Interviewer: How does a binder grip a surface that mixes charged side chains, aromatic rings and exposed loop backbone? Our target is an Activator of Hsp90 ATPase homologue 1/2-like C-terminal domain-containing protein from Archangiaceae.

Target: MTQASIGMGVARVEVEVTISAPRERVWRALVEEAGQWWPKDFYVGREPKGFVIEARPGGRVFEDWGGDAGALWYTVLVVEPPAVLEMAGHLTPAFGGPATTTVRLTLKEQGGETVVRVEDAVFGRVDENTSPRLREGWRTLMGSGGLKGHVEKKAP

Starting minibinder: DIYIRLARYDNMYILRIDPTKEDVEAVKEFVDELVESIKDRYYISVYDYVLGGIYTFRLFLVKKEKQ

Computed backbone of the complex, before any changes:
């Protein structure tokens, strides 16, 4: 086959964002309010009804399109409220794969603030564009355009 | 008709193009040409998929850092 061995490897990124809120508030926003902060432009579907995180082992992290339709982003592997969410996903060729990703989000309380750390590792089809996309994607999701902006807008 | 949305998040742009069925191949050529013209300035990921009969191109454009 003409595409064998091209771009196969591992890409890893690490992102940290500090959110001005207690860890318990940040955790609830993360796992219970994702449909309110998941950025519109990150959705795969054209007219999604919501974004859901089922924060339990084997739970789904997915776009809800209504009915039985949707897109599964991750399956949850580890949950230790209010501090750890670990999950895995599969990328098909249509979405930049074939590849598997594992993501670990941790929340550390630091004074009256929360440090959210994301570690994302992608194994499979990777190239020079992969790490920049992953890093900037997570910075957006966790930052002012996503979780941080959502939490800090609602309350001090 | 063709649906297009461009959004900016700091150093990243996300471009979505949903062409009509008739224009899919022409738009694919346009996307290839666009990518070639800006790849010196951006890291570019291109995804294309069909959902509900709607063909979609999504481009993630991350500015390369200057020296």
């Amino acid at each position: 086959m003409t595409q064998a061995s091209i771009g196969m490897g591992v890409a890893r990124v690490e992102v940290e964002v500090t959110i001005s809120a207690p860890r318990e508030r940040v955790w609830r926003a993360l796992v219970e309010e994702a449909g309110q902060w998941w950025p519109k432009d990150f959705y795969v579907g054209r007219e999604p009804k919501g974004f859901v995180i089922e924060a339990r082992p084997g739970g789904r992290v997915f776009e809800d399109w209504g009915g039985d339709a949707g897109a599964l982003w991750y399956t949850v592997l580890v949950v230790e409220p209010p501090a750890v969410l670990e999950m895995a996903g599969h990328l098909t060729p249509a979405f930049g794969g074939p590849a598997t990703t594992t993501v670990r989000l941790t929340l550390k309380e630091q004074g009256g603030e929360t440090v959210v750390r994301v570690e994302d590792a992608v194994f499979g089809r990777v190239d020079e564009n992969t790490s920049p996309r992953l890093r900037e994607g997570w910075r957006t999701l966790m930052g002012s355009g996503g979780l941080k902006g959502h939490v800090e807008k609602k309350a001090p | 008709d063709i649906y297009i949305r461009l959004a900016r998040y700091d150093n990243m742009y996300i471009l979505r193009i949903d062409p009509t069925k008739e224009d899919v191949e022409a738009v694919k050529e346009f996307v290839d040409e666009l990518v070639e013209s800006i790849k010196d300035r951006y890291y570019i990921s291109v995804y294309d998929y069909v959902l509900g009969g709607i063909y979609t191109f999504r481009l993630f454009l991350v500015k390369k850092e200057k020296q």

Designer: It needs polar partners and nonpolar packing side by side, here supplied by its strands. All structures and binding effects we discuss are computed, not measured.

Interviewer: The first trial changes binder Y to L at position 3, S to A at 45 and Y to I at 47. Y3 touches target R46, S45 and Y47 hydrogen-bond to target R133, and Y47 also meets target F95 and G96. Would binding strengthen?

Designer: No, it is predicted to weaken greatly. L3 only grazes R46, I47 keeps just F95, and A45 rests on R133 without bonding. Stripping that arginine of polar partners may be costly.

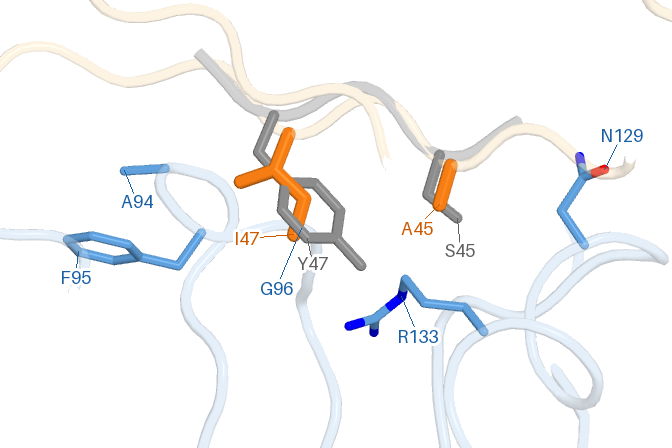
Binder Y to I at 47 and S to A at 45 near target F95 and R133, with old side chains gray, new ones orange and target residues blue. Only one of the repeated predictions is pictured each time, with dashes for its possible hydrogen bonds; the description keeps to bonds found in a majority of the models.

Interviewer: Back to the start: R to K at position 5, Y to N at 9, L to Q at 51. R5 and Y9 bond to target D41, Y9 also touches target P39 and T140, and L51 meets target W65. Better binding?

Designer: No, worse in the prediction. K5 keeps the salt bridge and Q51 still meets W65, but the shorter N9 loses P39 and D41, a plausible cause.

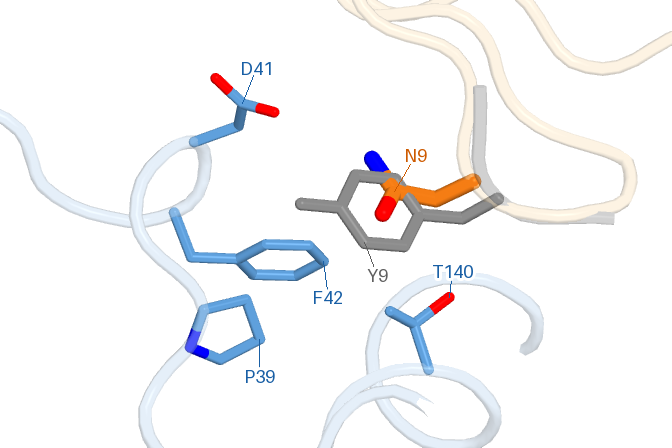
Binder Y to N at 9 near target P39, D41 and T140.

Interviewer: Would I regret P to A at position 19, I to V at 44 and F to W at 60? P19 has no lasting contact, I44's backbone bonds to target N129, and F60 lies against target R133.

Designer: No, predicted binding improves, and all three carry forward as the running best. A19 stays clear and V44 keeps the backbone bond. W60 adds target F42, so its larger ring may help, though no change is isolated.

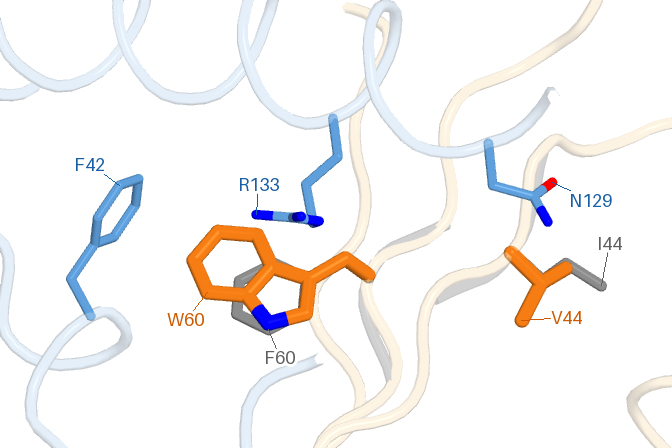
Binder F to W at 60 and I to V at 44 near target F42, N129 and R133.

Interviewer: Assess R to Y at position 5, A to N at 7, S to N at 45 and I to H at 54. R5 and A7 contact target D41, S45 bonds to target R133, and I54 touches target R46.

Designer: Computed binding decreases. N7 bonds to D41, N45 bonds to target N129 instead of R133, and H54 retains R46. These apparently cannot offset the losses, including the salt bridge that Y5 cannot make.

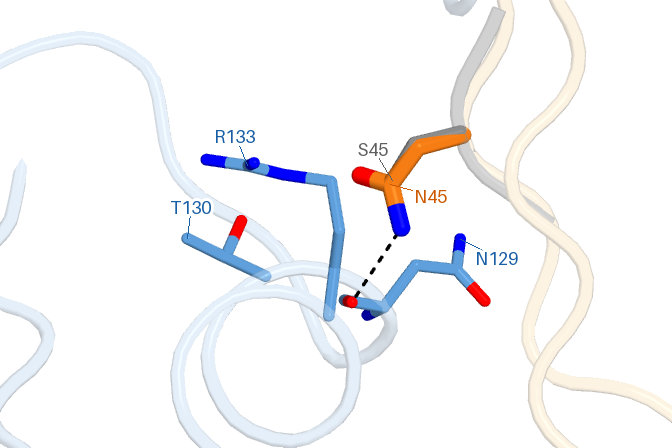
Binder S to N at 45 near target N129 and R133.

Interviewer: Take N to G at position 11, I to V at 14, Y to R at 43 and K to I at 64. Loop residues N11 and K64 graze target E136 and E128 respectively. I14 touches target D41 and F42, and binder Y43 covers target E128, N129 and P132. Is binding reduced?

Designer: Yes, the prediction drops. V14 loses F42, while R43 and I64 lose E128. Thinner packing may explain it.

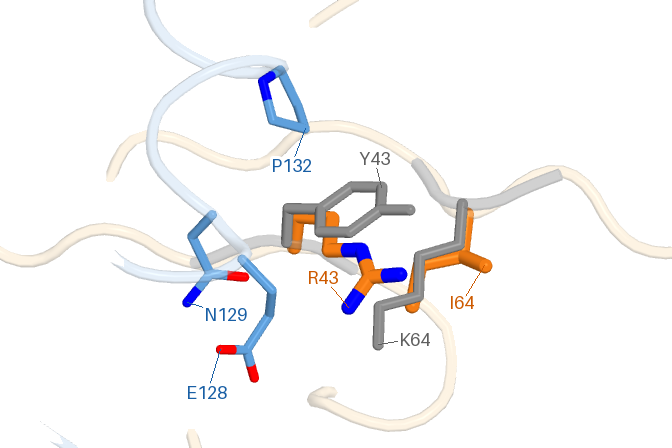
Binder Y to R at 43 near target E128, N129 and P132.

Interviewer: Would binding strengthen with D to G at position 18, Y to E at 43 and D to S at 48? D18 pairs with target R46, binder Y43 covers that same patch, and D48 shares a backbone bond with target A94.

Designer: No, it is expected to weaken sharply. The salt bridge and backbone bond disappear, and E43 loses E128. Losing anchors across the site probably adds up.

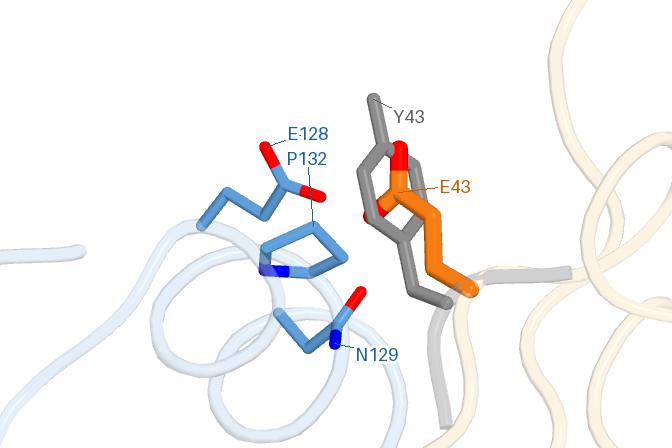
Binder Y to E at 43 near target E128, N129 and P132.

Interviewer: Next, A to Y at position 7, S to E at 45, Y to L at 49 and L to F at 51. A7, S45 and L51 contact target D41, R133 and W65 respectively. Y49 touches target F95 and bonds to target V44's backbone. Any better?

Designer: No, far worse as modelled. E45 pairs with R133 but nears target D127, a like charge. L49 barely reaches its neighbors, and binder R5 loses its salt bridge, perhaps crowded by Y7.

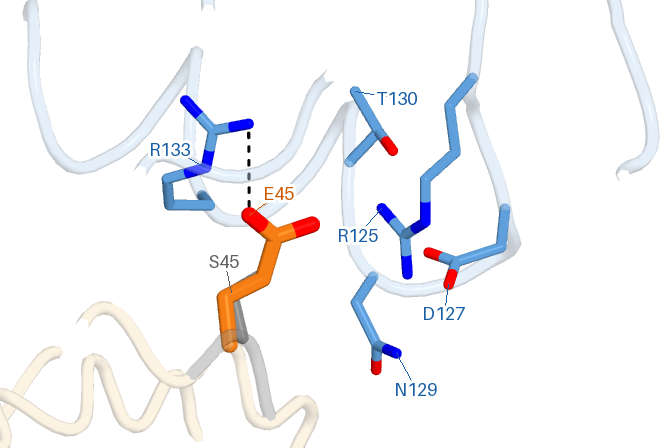
Binder S to E at 45 near target D127 and R133.

Interviewer: Would I regret Y to D at position 47, Y to H at 49, L to K at 51 and W to H at 60? Those residues cover target F95, V44, W65, F42 and R133.

Designer: Probably, since predicted binding gets much worse. D47 and H60 bond to R133, but H49 loses F95 and H60 loses F42. Polar bonds seem a poor substitute for broad ring packing here.

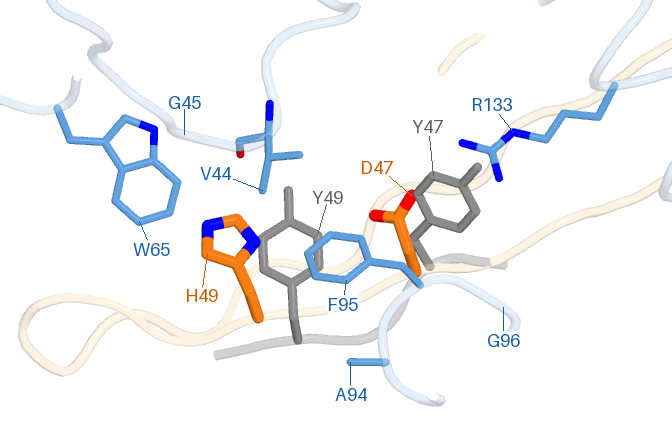
Binder Y to H at 49 and Y to D at 47 near target V44, F95 and R133.

Interviewer: What is the impact of A to E at position 7, Y to M at 9 and L to M at 51? A7 touches target D41, Y9 bonds to it, and L51 meets target W65.

Designer: Computed binding falls steeply. Both methionines pack, but D41 loses its tyrosine partner and gains E7 as a neighbor, which likely repels it.

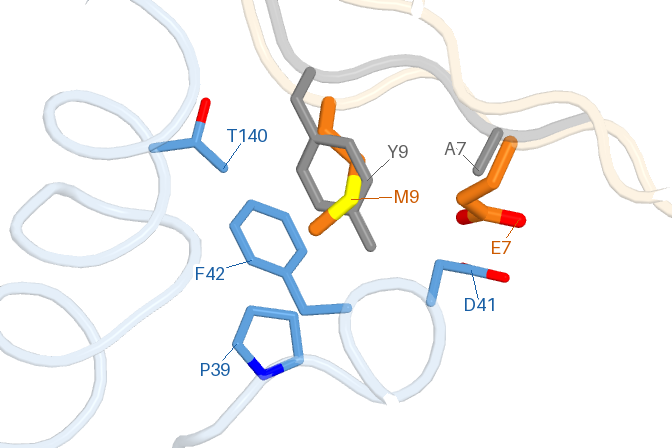
Binder Y to M at 9 and A to E at 7 near target P39 and D41.

Interviewer: Consider N to S at position 11, Y to F at 49 and R to D at 58. N11 grazes target E136, Y49 bonds to target V44's backbone, and R58 to the backbone of target D41 and F42. Is binding reduced?

Designer: Yes, by prediction. S11 bonds to E136, but F49 lacks the hydroxyl and D58 loses contact. The target's loop backbone probably needs those hydrogen-bond donors.

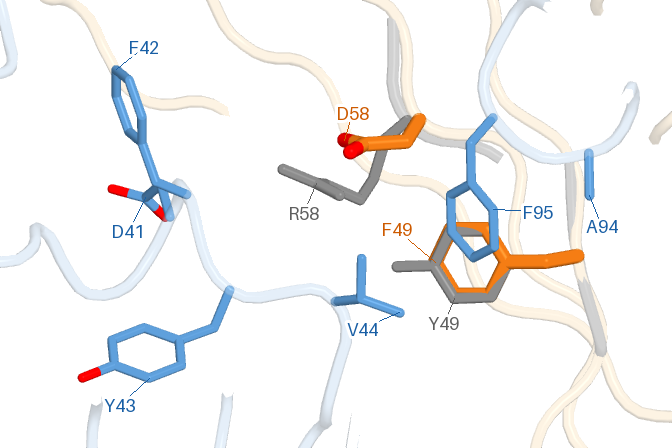
Binder Y to F at 49 and R to D at 58 near target D41, F42 and V44.

Interviewer: Try A to L at position 7, N to K at 11, S to I at 45 and Y to H at 49. The originals contact target D41, E136, R133 and V44 respectively. Stronger?

Designer: No, much weaker in the model. All four pack, but I45 and H49 lack the earlier hydrogen bonds, which may matter more.

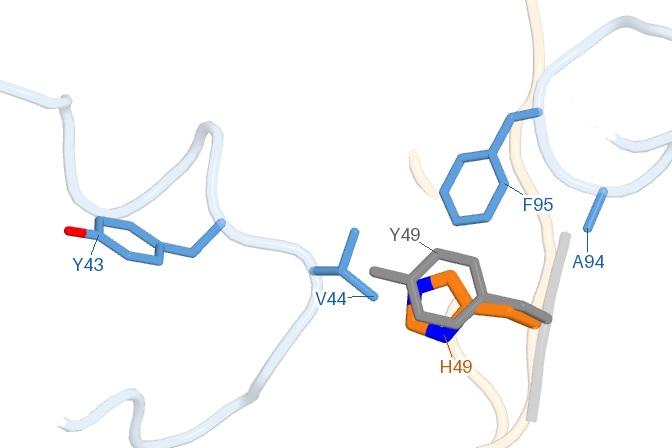
Binder Y to H at 49 near target V44 and F95.

Interviewer: Does binding improve with Y to W at position 9, S to T at 45, D to E at 48 and Y to H at 49? The originals hydrogen-bond to target D41, R133, A94 and V44 respectively.

Designer: No, predicted binding is worse. W9 keeps its bond and adds target G145, but the other bonds vanish, possibly masking any benefit.

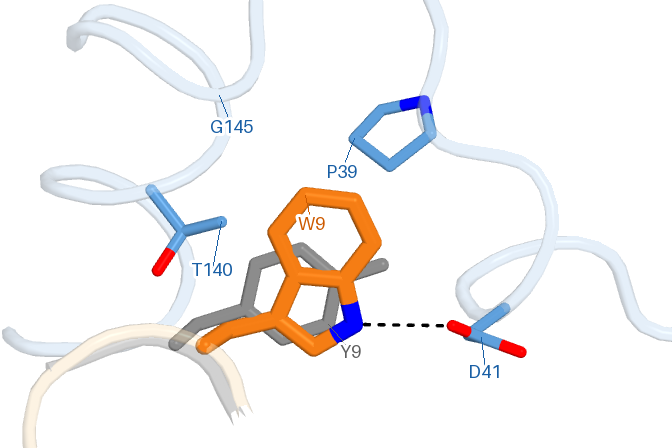
Binder Y to W at 9 near target D41 and G145.

Interviewer: Would I regret Y to F at position 47, D to E at 48, V to E at 50 and W to F at 60? Y47 bonds to target R133 and D48 to target A94, V50 has no lasting contact, and W60 spans target F42 and R133.

Designer: Not really. Predicted binding is about unchanged, and the running best stays. E48 keeps the backbone bond and F60 loses F42. F47 packs against target F95, G96 and R133, suggesting the hydroxyl there is dispensable.

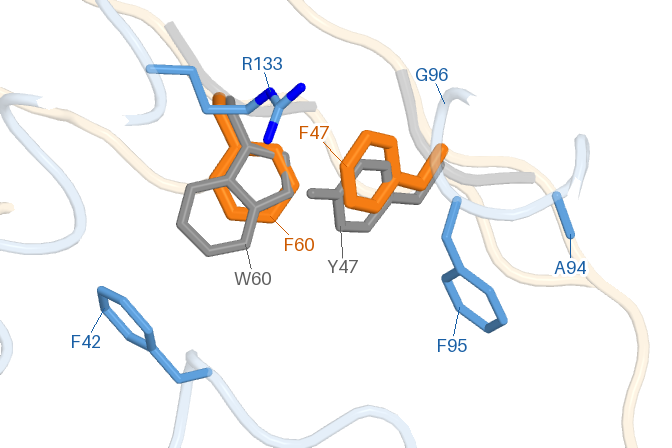
Binder Y to F at 47 and W to F at 60 near target F42, F95 and R133.

Interviewer: Assess M to L at position 12, Y to F at 47, D to E at 48 and T to I at 56. M12 touches target F42, E136 and G137, Y47 and D48 bond as before, and T56 has no lasting contact.

Designer: Computed binding increases, and all four enter the running best. I56 reaches target R46, L12 gives up G137 while binder W60 gains it, and F47 covers G96. E48 only grazes A94. Added packing may be responsible, but no single change can claim credit.

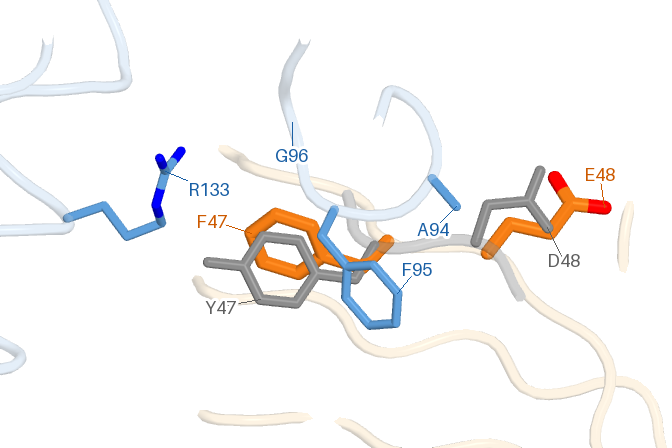
Binder Y to F at 47 and D to E at 48 near target A94, F95 and R133.

Interviewer: Now Y to D at position 9, R to M at 16, D to N at 18 and E to D at 48. Y9 bonds to target D41, R16 to the backbone of target Y43, V44 and G45, and D18 to target R46. E48 grazes target A94. Is binding reduced?

Designer: Yes, the predicted loss is large. D48 regains its backbone bond, but D9, M16 and N18 all lose contact, likely removing important polar anchors.

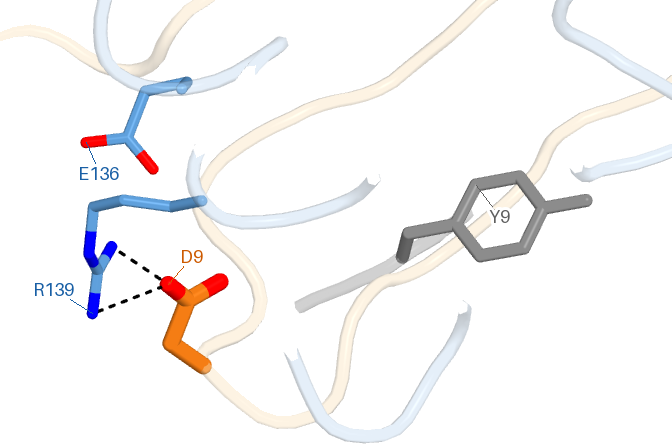
Binder Y to D at 9 near target E136 and R139, with the old binder overlaid on the new pose.

Interviewer: Would A to L at position 7, V to I at 44 and W to Y at 60 strengthen it? A7 touches target D41, binder V44 bonds to target N129, and W60 spans target F42, R133 and G137.

Designer: No, it is expected to weaken. L7 and I44 keep their contacts, while Y60 holds only R133. Lost coverage may contribute, although phenylalanine was tolerated there alongside other changes.

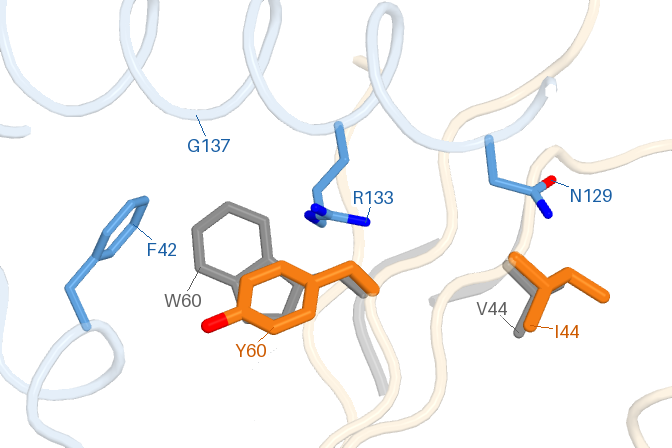
Binder W to Y at 60 and V to I at 44 near target F42, N129 and R133.

Interviewer: Take Y to F at position 9, F to V at 47 and R to L at 58. Y9 bonds to target D41, F47 covers target F95, G96 and R133, and R58 touches target V44. Better binding?

Designer: No, the prediction is far worse. The binder cannot be placed reliably, so contacts offer no explanation.

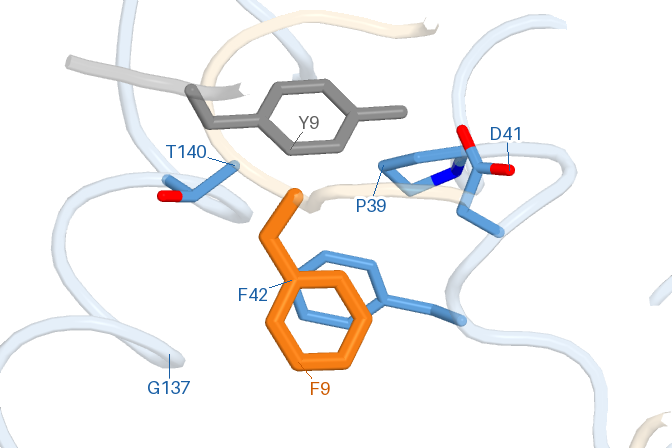
Binder Y to F at 9 near target D41, with the variant overlaid on the earlier design's pose.

Interviewer: Which design is best overall?

Designer: The one combining the changes from trials 3 and 14. It is predicted to bind better than the start, with a confidently modelled interface.

Final binder: DIYIRLARYDNLYILRIDATKEDVEAVKEFVDELVESIKDRYYVSVFEYVLGGIYIFRLWLVKKEKQ

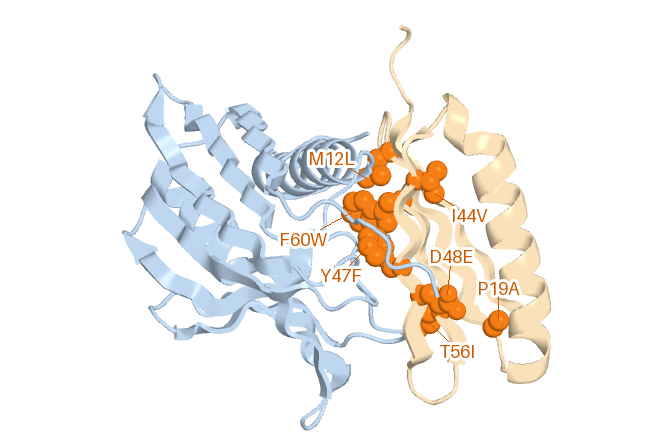
The final complex, with target pale blue, binder pale orange and changed side chains as orange spheres.

Interviewer: What does this target want?

Designer: The predictions favor polar anchors: binder R5 and Y9 for target D41, D18 for target R46, S45 for target R133, and R16 and Y49 for the backbone around target V44. R58 also seems worth keeping.

Around them, they favor aromatic packing by binder Y43 on target P132, F47 on target F95, and W60 between target F42 and R133. Aliphatic side chains fill in: binder L12 and I14 on target F42, L51 on target W65, and I54 and I56 on target R46.

Although changes always come in groups, the predictions argue against enlarging binder A7, placing acids beside target D41 or D127, and trading the interface rings for smaller side chains.